Side-chain swaps in a nanobody against ribosomal protein uS7

The target is uS7, a protein of the small ribosomal subunit, from Dehalococcoides mccartyi. The site considered here spans strands, loops and helices, and mixes charged side chains with nonpolar ones.

Target sequence: MPRRARKFKRAVAPDSRYNSLMLSNFINKLMMHGQKATAQRIVYDAIDIMGKQENKEGLAVFEQGLKNATPFIEVKPRRVGGATYQVPIEVRPDRAQTMAMRWIIKAARKRTGKSMAERLAAEMLEASREQGAAVKKREETHKMAEANRAFVHYRW

Starting nanobody: QVQLQESGGGLVQAGGSLRLSCAASGRTISNFAVGWYRQAPGKEREFVATITSRGNTLYADSVKGRFTISRDNAKNTVYLQMNSLKPEDTAVYYCAALKVRYYGDDEDDFDPYLYWGQGTQVTVSS

Modelled complex:
């Protein structure tokens, strides 16, 4: 056996409307109480709102917003000689996408006003324009990582 | 082990350009994040720019729009194109390489390796 147990991923079916694994994963992360049909409707309605507002393919707006919210560096604490340092690391693409999706969903849920579909569409529209709470979280994450690198002077 | 060698520094007039190179040897740096840092006399070392193994870039606010970081993995080299140079850019410029680590690996896989070059002087005259 390998020194580490391998993790088994469950197969994820693509979403029914766009045949997209990314959307299927997003729908699963948005889902509450096992209500996949409700989460699916929210996502599809949000994409329709985005498409109408931008007068283009709504999925393209969604994908641009997700890309803009996706981080590529974060910090991880590490002990060296009894001290703890915040060490910059590059984020794996699958984890980076998961982080972005969770930030978007959290930001959308915090918005006030109308339906969840409208709140999600608003967040994704701002993210597609490099604005909004999820993109701001990515920027904060990157700045923390590089600020900590400047104070790192060690070589192991 | 990775050895880093900076080059391309020198004296340049304000408004001019320089291109710094960070050549790596000992092993490929294709799976490293590589950054540029600078230290002016009497100041702390500060971040300038970084490029990840996948090509994503990040810049300090003071250099955005003027500096461009790039990588050529075939040449095992990272570049910093510095345009519109100002006297405030005068410093020793260092490159640093950090081995890419992935979230979800065990504790042994999170041991970062950070390698520094010796630096190259950039002097911008007014």

All structures and changes in binding described here are predictions rather than measurements. Each step is compared with the working design, the best so far. Numbering is sequential along each chain, and residues belong to the nanobody unless marked as the target's.

Q: What does R54G/Y102F/D111N do?

A: It is inferior by the score. The swaps remove a positive charge from the CDR2 loop, and a hydroxyl and a negative charge from CDR3. Neither this variant nor the start is placed reliably on the target, so contacts offer no explanation.

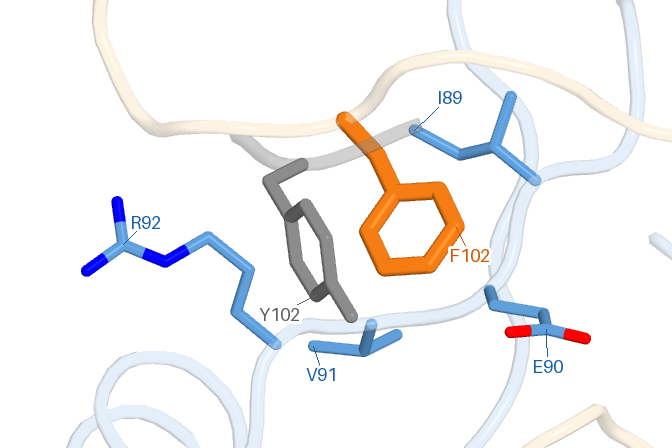
Y102F is shown with the old side chain gray, the new one orange, and target I89, E90, V91 and R92 blue. Dashes in these pictures mark polar contacts in a single prediction; the text follows the consensus of the predictions, so the two can differ.

Q: How does L98I/Y103M/F110V fare?

A: By the score, it is inferior. CDR3 gives up two aromatic rings, and the binding position remains uncertain.

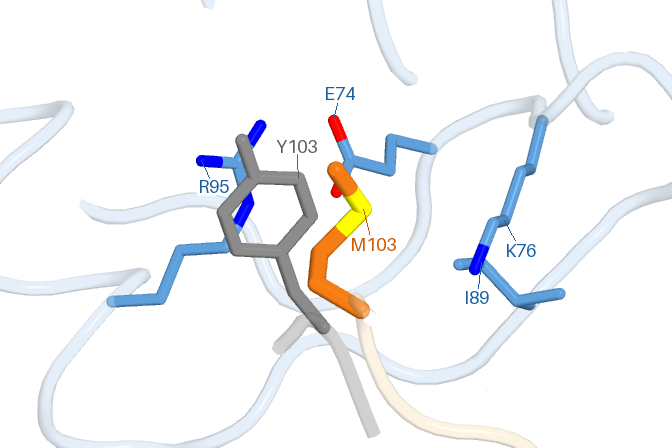
Y103M is shown with target E74, K76, I89 and R95.

Q: What about L58F/Y102P/F110I?

A: This set is also inferior. CDR2 gains a ring, while proline and isoleucine replace two CDR3 aromatics. Again there is no dependable pose to interpret.

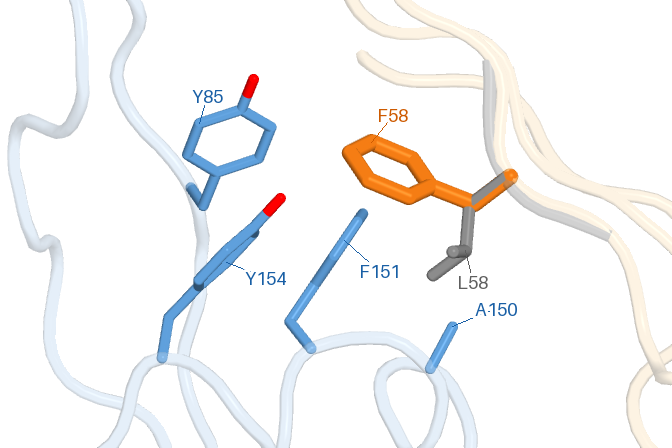
L58F appears with target Y85, A150, F151 and Y154, the old binder overlaid on the new pose.

Q: What follows from N56F/L58N/Y102Q?

A: The score rates it inferior, so the start remains the working design. Polar and nonpolar character trade places in CDR2, and CDR3 loses a ring, without settling the pose.

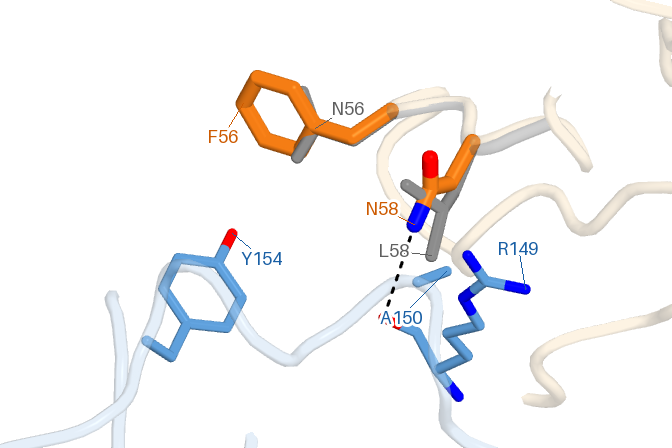
L58N and N56F appear with target R149, A150 and Y154, the old binder overlaid on the new pose.

Q: What does E107D do?

A: It is far superior by the score and becomes the working design. This CDR3 side chain keeps its charge but shortens by one carbon. A credible pose emerges, with a backbone hydrogen bond between D107 and target K76. The shorter acid may suit the loop's shape, though that bond alone hardly explains so large a gain.

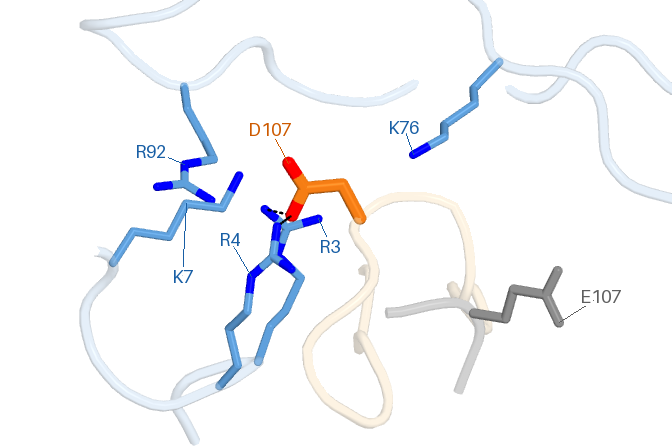
E107D appears with target residues including K76 and R92, the old binder overlaid on the new pose.

Q: How does T28S/R101T/Y113E compare?

A: It is superior, and all three swaps carry forward. Positions 28 and 101 make no lasting target contact before or after, and Y113E gives up a faint touch on target W156.

The pose shifts. R45, T50 and W116 now rest against target V152, I73 and F151 respectively, while A33 leaves target E90, Y37 leaves target R149, and D107 loses its backbone bond. The benefit seems indirect, and no single swap can be credited.

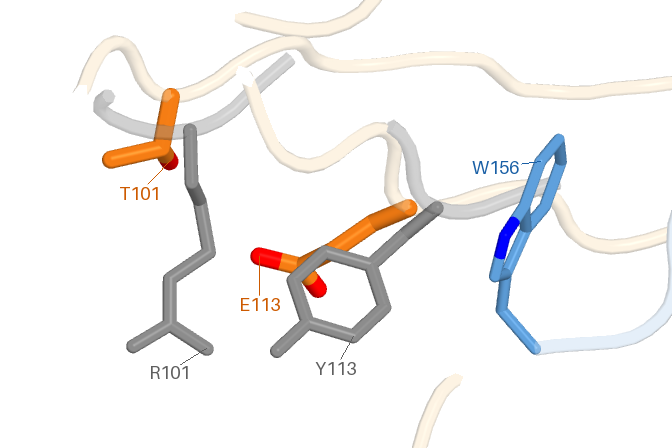
Y113E and R101T are shown with target W156.

Q: What happens with N56G/L98F/P112V?

A: The result is far inferior by the score. N56 lay against target F72, which glycine only grazes. Position 98 still meets target F151, and position 112 moves from target R78 and W156 to V87. D107 gains a salt bridge to target R95, while W116 leaves target V152. Losing the side chain at 56 is a plausible cost, but is not isolated here.

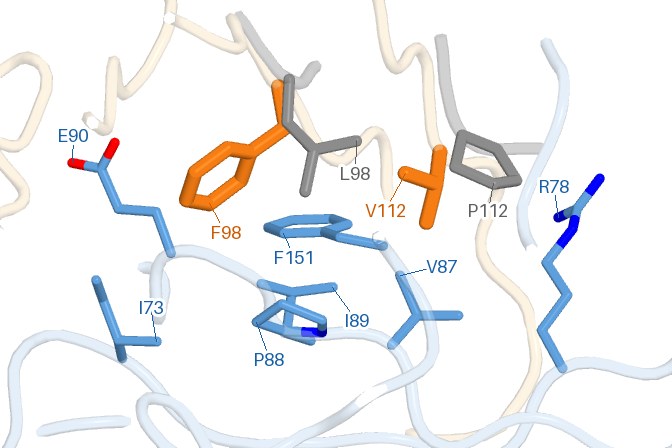
L98F and P112V are shown with target residues including R78, V87 and F151.

Q: And R54Y/Y59H/P112V?

A: This trio is superior by the score and joins the working design. R54 lay against target P93, whereas the broad tyrosine ring covers target E90, R92 and P93. Position 59 still just brushes target E146, and V112 keeps target R78 but not W156.

D107 regains its backbone bond to target K76 and pairs with target R95, while L114 and W116 lose target W156 and V152 respectively. P112V also featured in the previous step, a warning against judging one swap by its group.

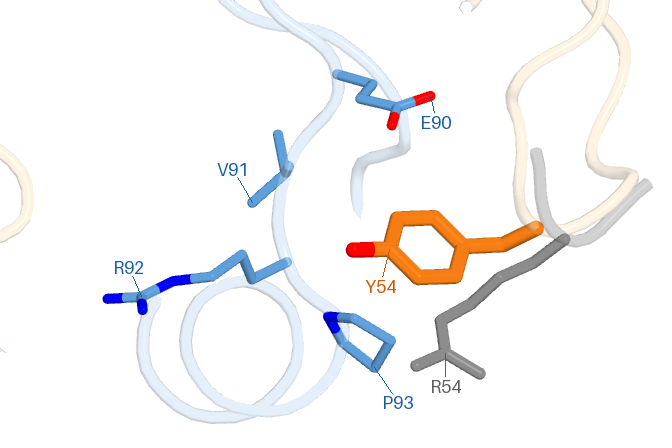
R54Y is shown with target E90, V91, R92 and P93.

Q: What does Y54I do?

A: It proves inferior. Isoleucine only skims target E90, suggesting that a short, branched side chain cannot span the patch tyrosine covered. D111 also loses its salt bridge to target R78, although G104 gains a backbone hydrogen bond to target R92.

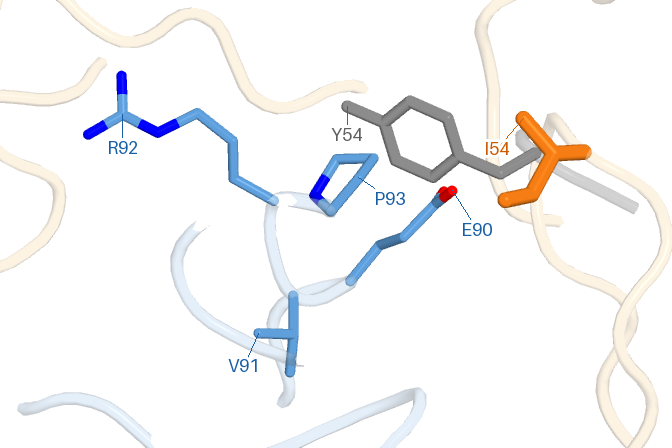
Y54I is shown with target E90, V91, R92 and P93.

Q: How does Y102P fare?

A: By the score, it is far inferior. Y102 lay against target R92, while proline makes no stable contact. The salt bridges from D107 to target R95 and from D111 to target R78 also vanish, so proline's restricted backbone may distort CDR3 more widely.

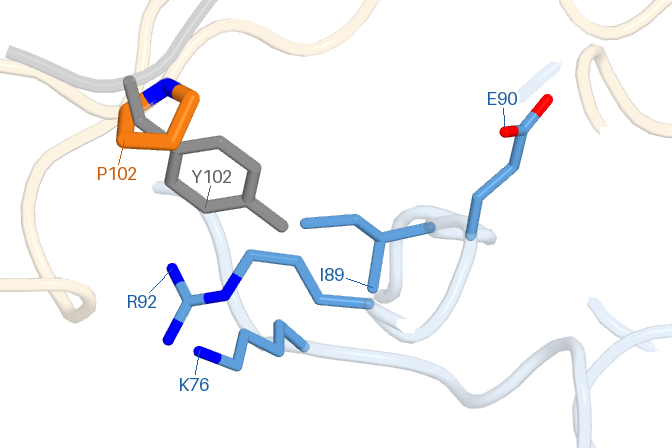
Y102P is shown with target K76, I89, E90 and R92.

Q: What comes of Y54F/D108Y/F110Y?

A: The combination is far inferior. Without its hydroxyl, residue 54 keeps target E90 and P93 but loses R92. D108Y removes a salt bridge to target K76. Residue 110 stays on target K76, trades target R78 for I89, and hydrogen-bonds to the backbone of target P77, while L114 regains target W156. These new contacts apparently fail to compensate, though the blame cannot be apportioned.

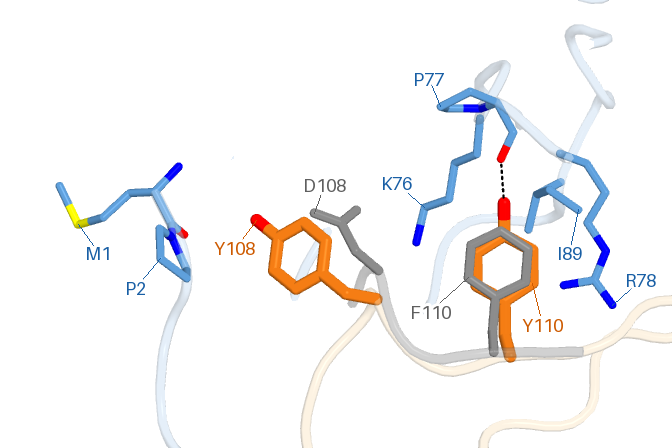
F110Y and D108Y are shown with target residues including K76, P77, R78 and I89.

Q: What about Y54R, which restores the starting residue?

A: It is about level by the score, so Y54 stays. Arginine keeps the contact with target P93 and forms a salt bridge to target E90. Elsewhere, L58 meets target F72, and Y102 and D105 gain hydrogen bonds to target E90 and R92 respectively. A long, charged side chain seems to serve as well as the ring, so R54Y alone probably does not explain its trio's gain.

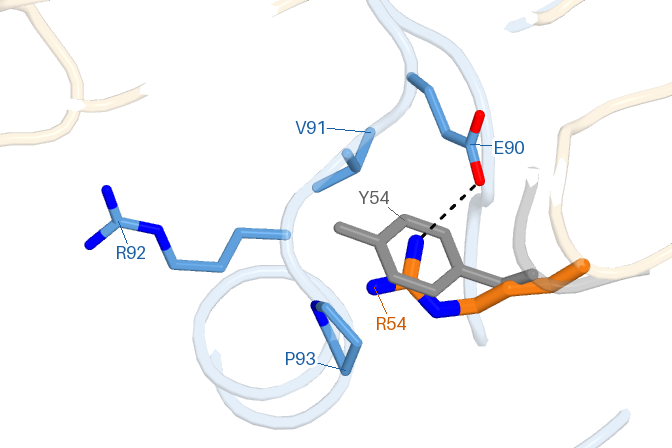
Y54R is shown with target E90, V91, R92 and P93.

Q: What does D108N do?

A: The score is essentially unchanged, and D108 stays. The neutral amide reduces the salt bridge with target K76 to a glancing contact. That bridge appears dispensable, which suggests that Y54F/D108Y/F110Y suffered from tyrosine's bulk at 108 or from its other swaps.

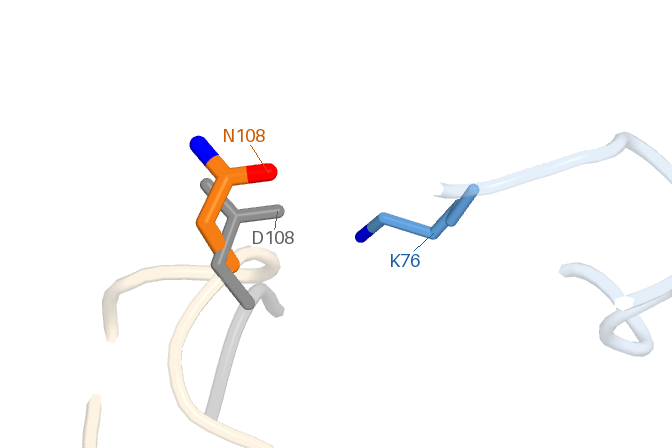
D108N is shown with target K76.

Q: How does N31H/A33N/L114Y compare?

A: It is far inferior. N31 and A33 in CDR1 lightly touched target E90, and L114 sat against target F151 and Y154. The variant has no reliable pose. Crowding by the larger side chains is possible, but contacts cannot confirm it.

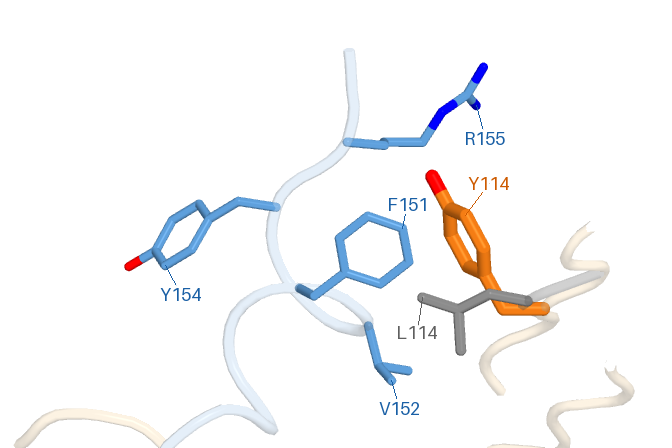
L114Y is shown with target F151, V152, Y154 and R155.

Q: What happens with N56T?

A: The score rates it far inferior. N56 rested on target F72, and with threonine the nanobody can no longer be placed with confidence. Together with the earlier set containing N56G, this hints that asparagine's shape or backbone preferences matter in CDR2.

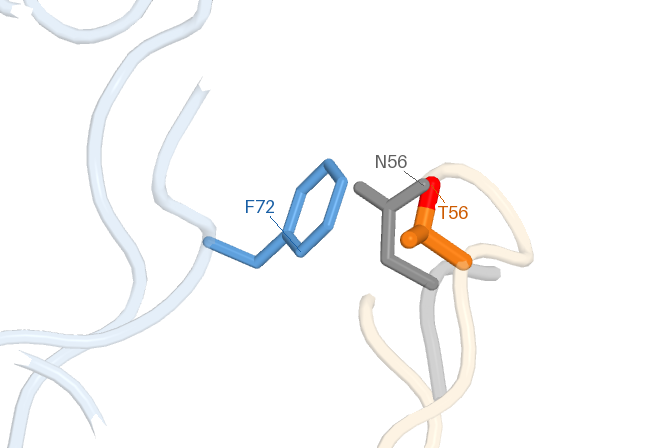
N56T is shown with target F72.

Q: What does A33I do?

A: It is inferior by the score. Alanine scarcely reached target E90, whereas isoleucine presses on target I89 and E90. L58, L98 and D107 gain contacts too, but T50 and T52 lose target I73, and Y102 loses target R92. The added bulk seems to displace more useful packing.

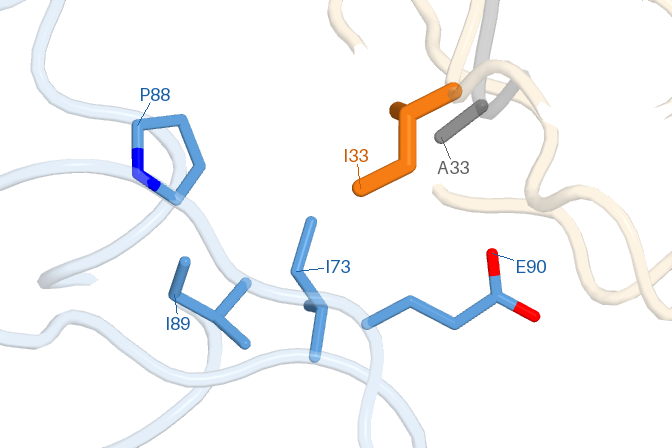
A33I is shown with target I73, P88, I89 and E90.

The best design overall carries T28S/R54Y/Y59H/R101T/E107D/P112V/Y113E. It is far superior to the start by the score, with a confidently predicted interface.

Final sequence: QVQLQESGGGLVQAGGSLRLSCAASGRSISNFAVGWYRQAPGKEREFVATITSYGNTLHADSVKGRFTISRDNAKNTVYLQMNSLKPEDTAVYYCAALKVTYYGDDDDDFDVELYWGQGTQVTVSS

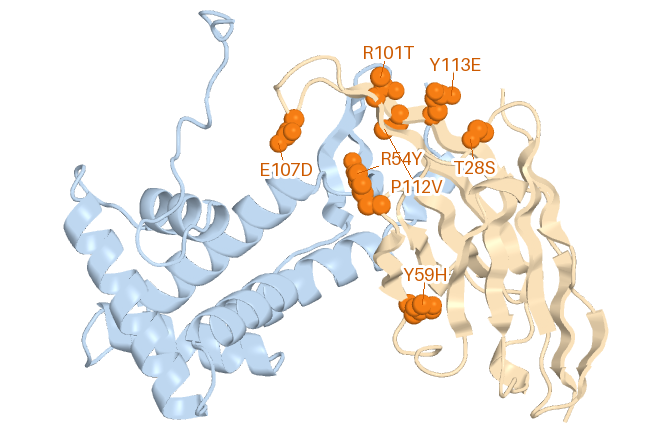
The final complex shows the target in pale blue, the binder in pale orange, and side chains that differ from the start as orange spheres.

The predictions favor a CDR3 that meets the target's basic residues with acids and aromatic rings. Aspartate is preferred to glutamate at 107, where it pairs with target R92 and R95. D111 pairs with target R78, Y102 lies against target R92, and F110 against target K76 and R78. Position 108 tolerates a neutral amide.

In CDR2, they favor asparagine at 56 beside target F72, tyrosine or arginine at 54 near target E90 and P93, and keeping T50 and T52 on target I73. The model also places Y37, L98 and L114 around target F151, and pairs framework E44 and D61 with target R149 and K143, though no step tests these individually.

For predicted binding, the swaps to avoid are proline at 102, threonine at 56, and isoleucine at 54 or 33.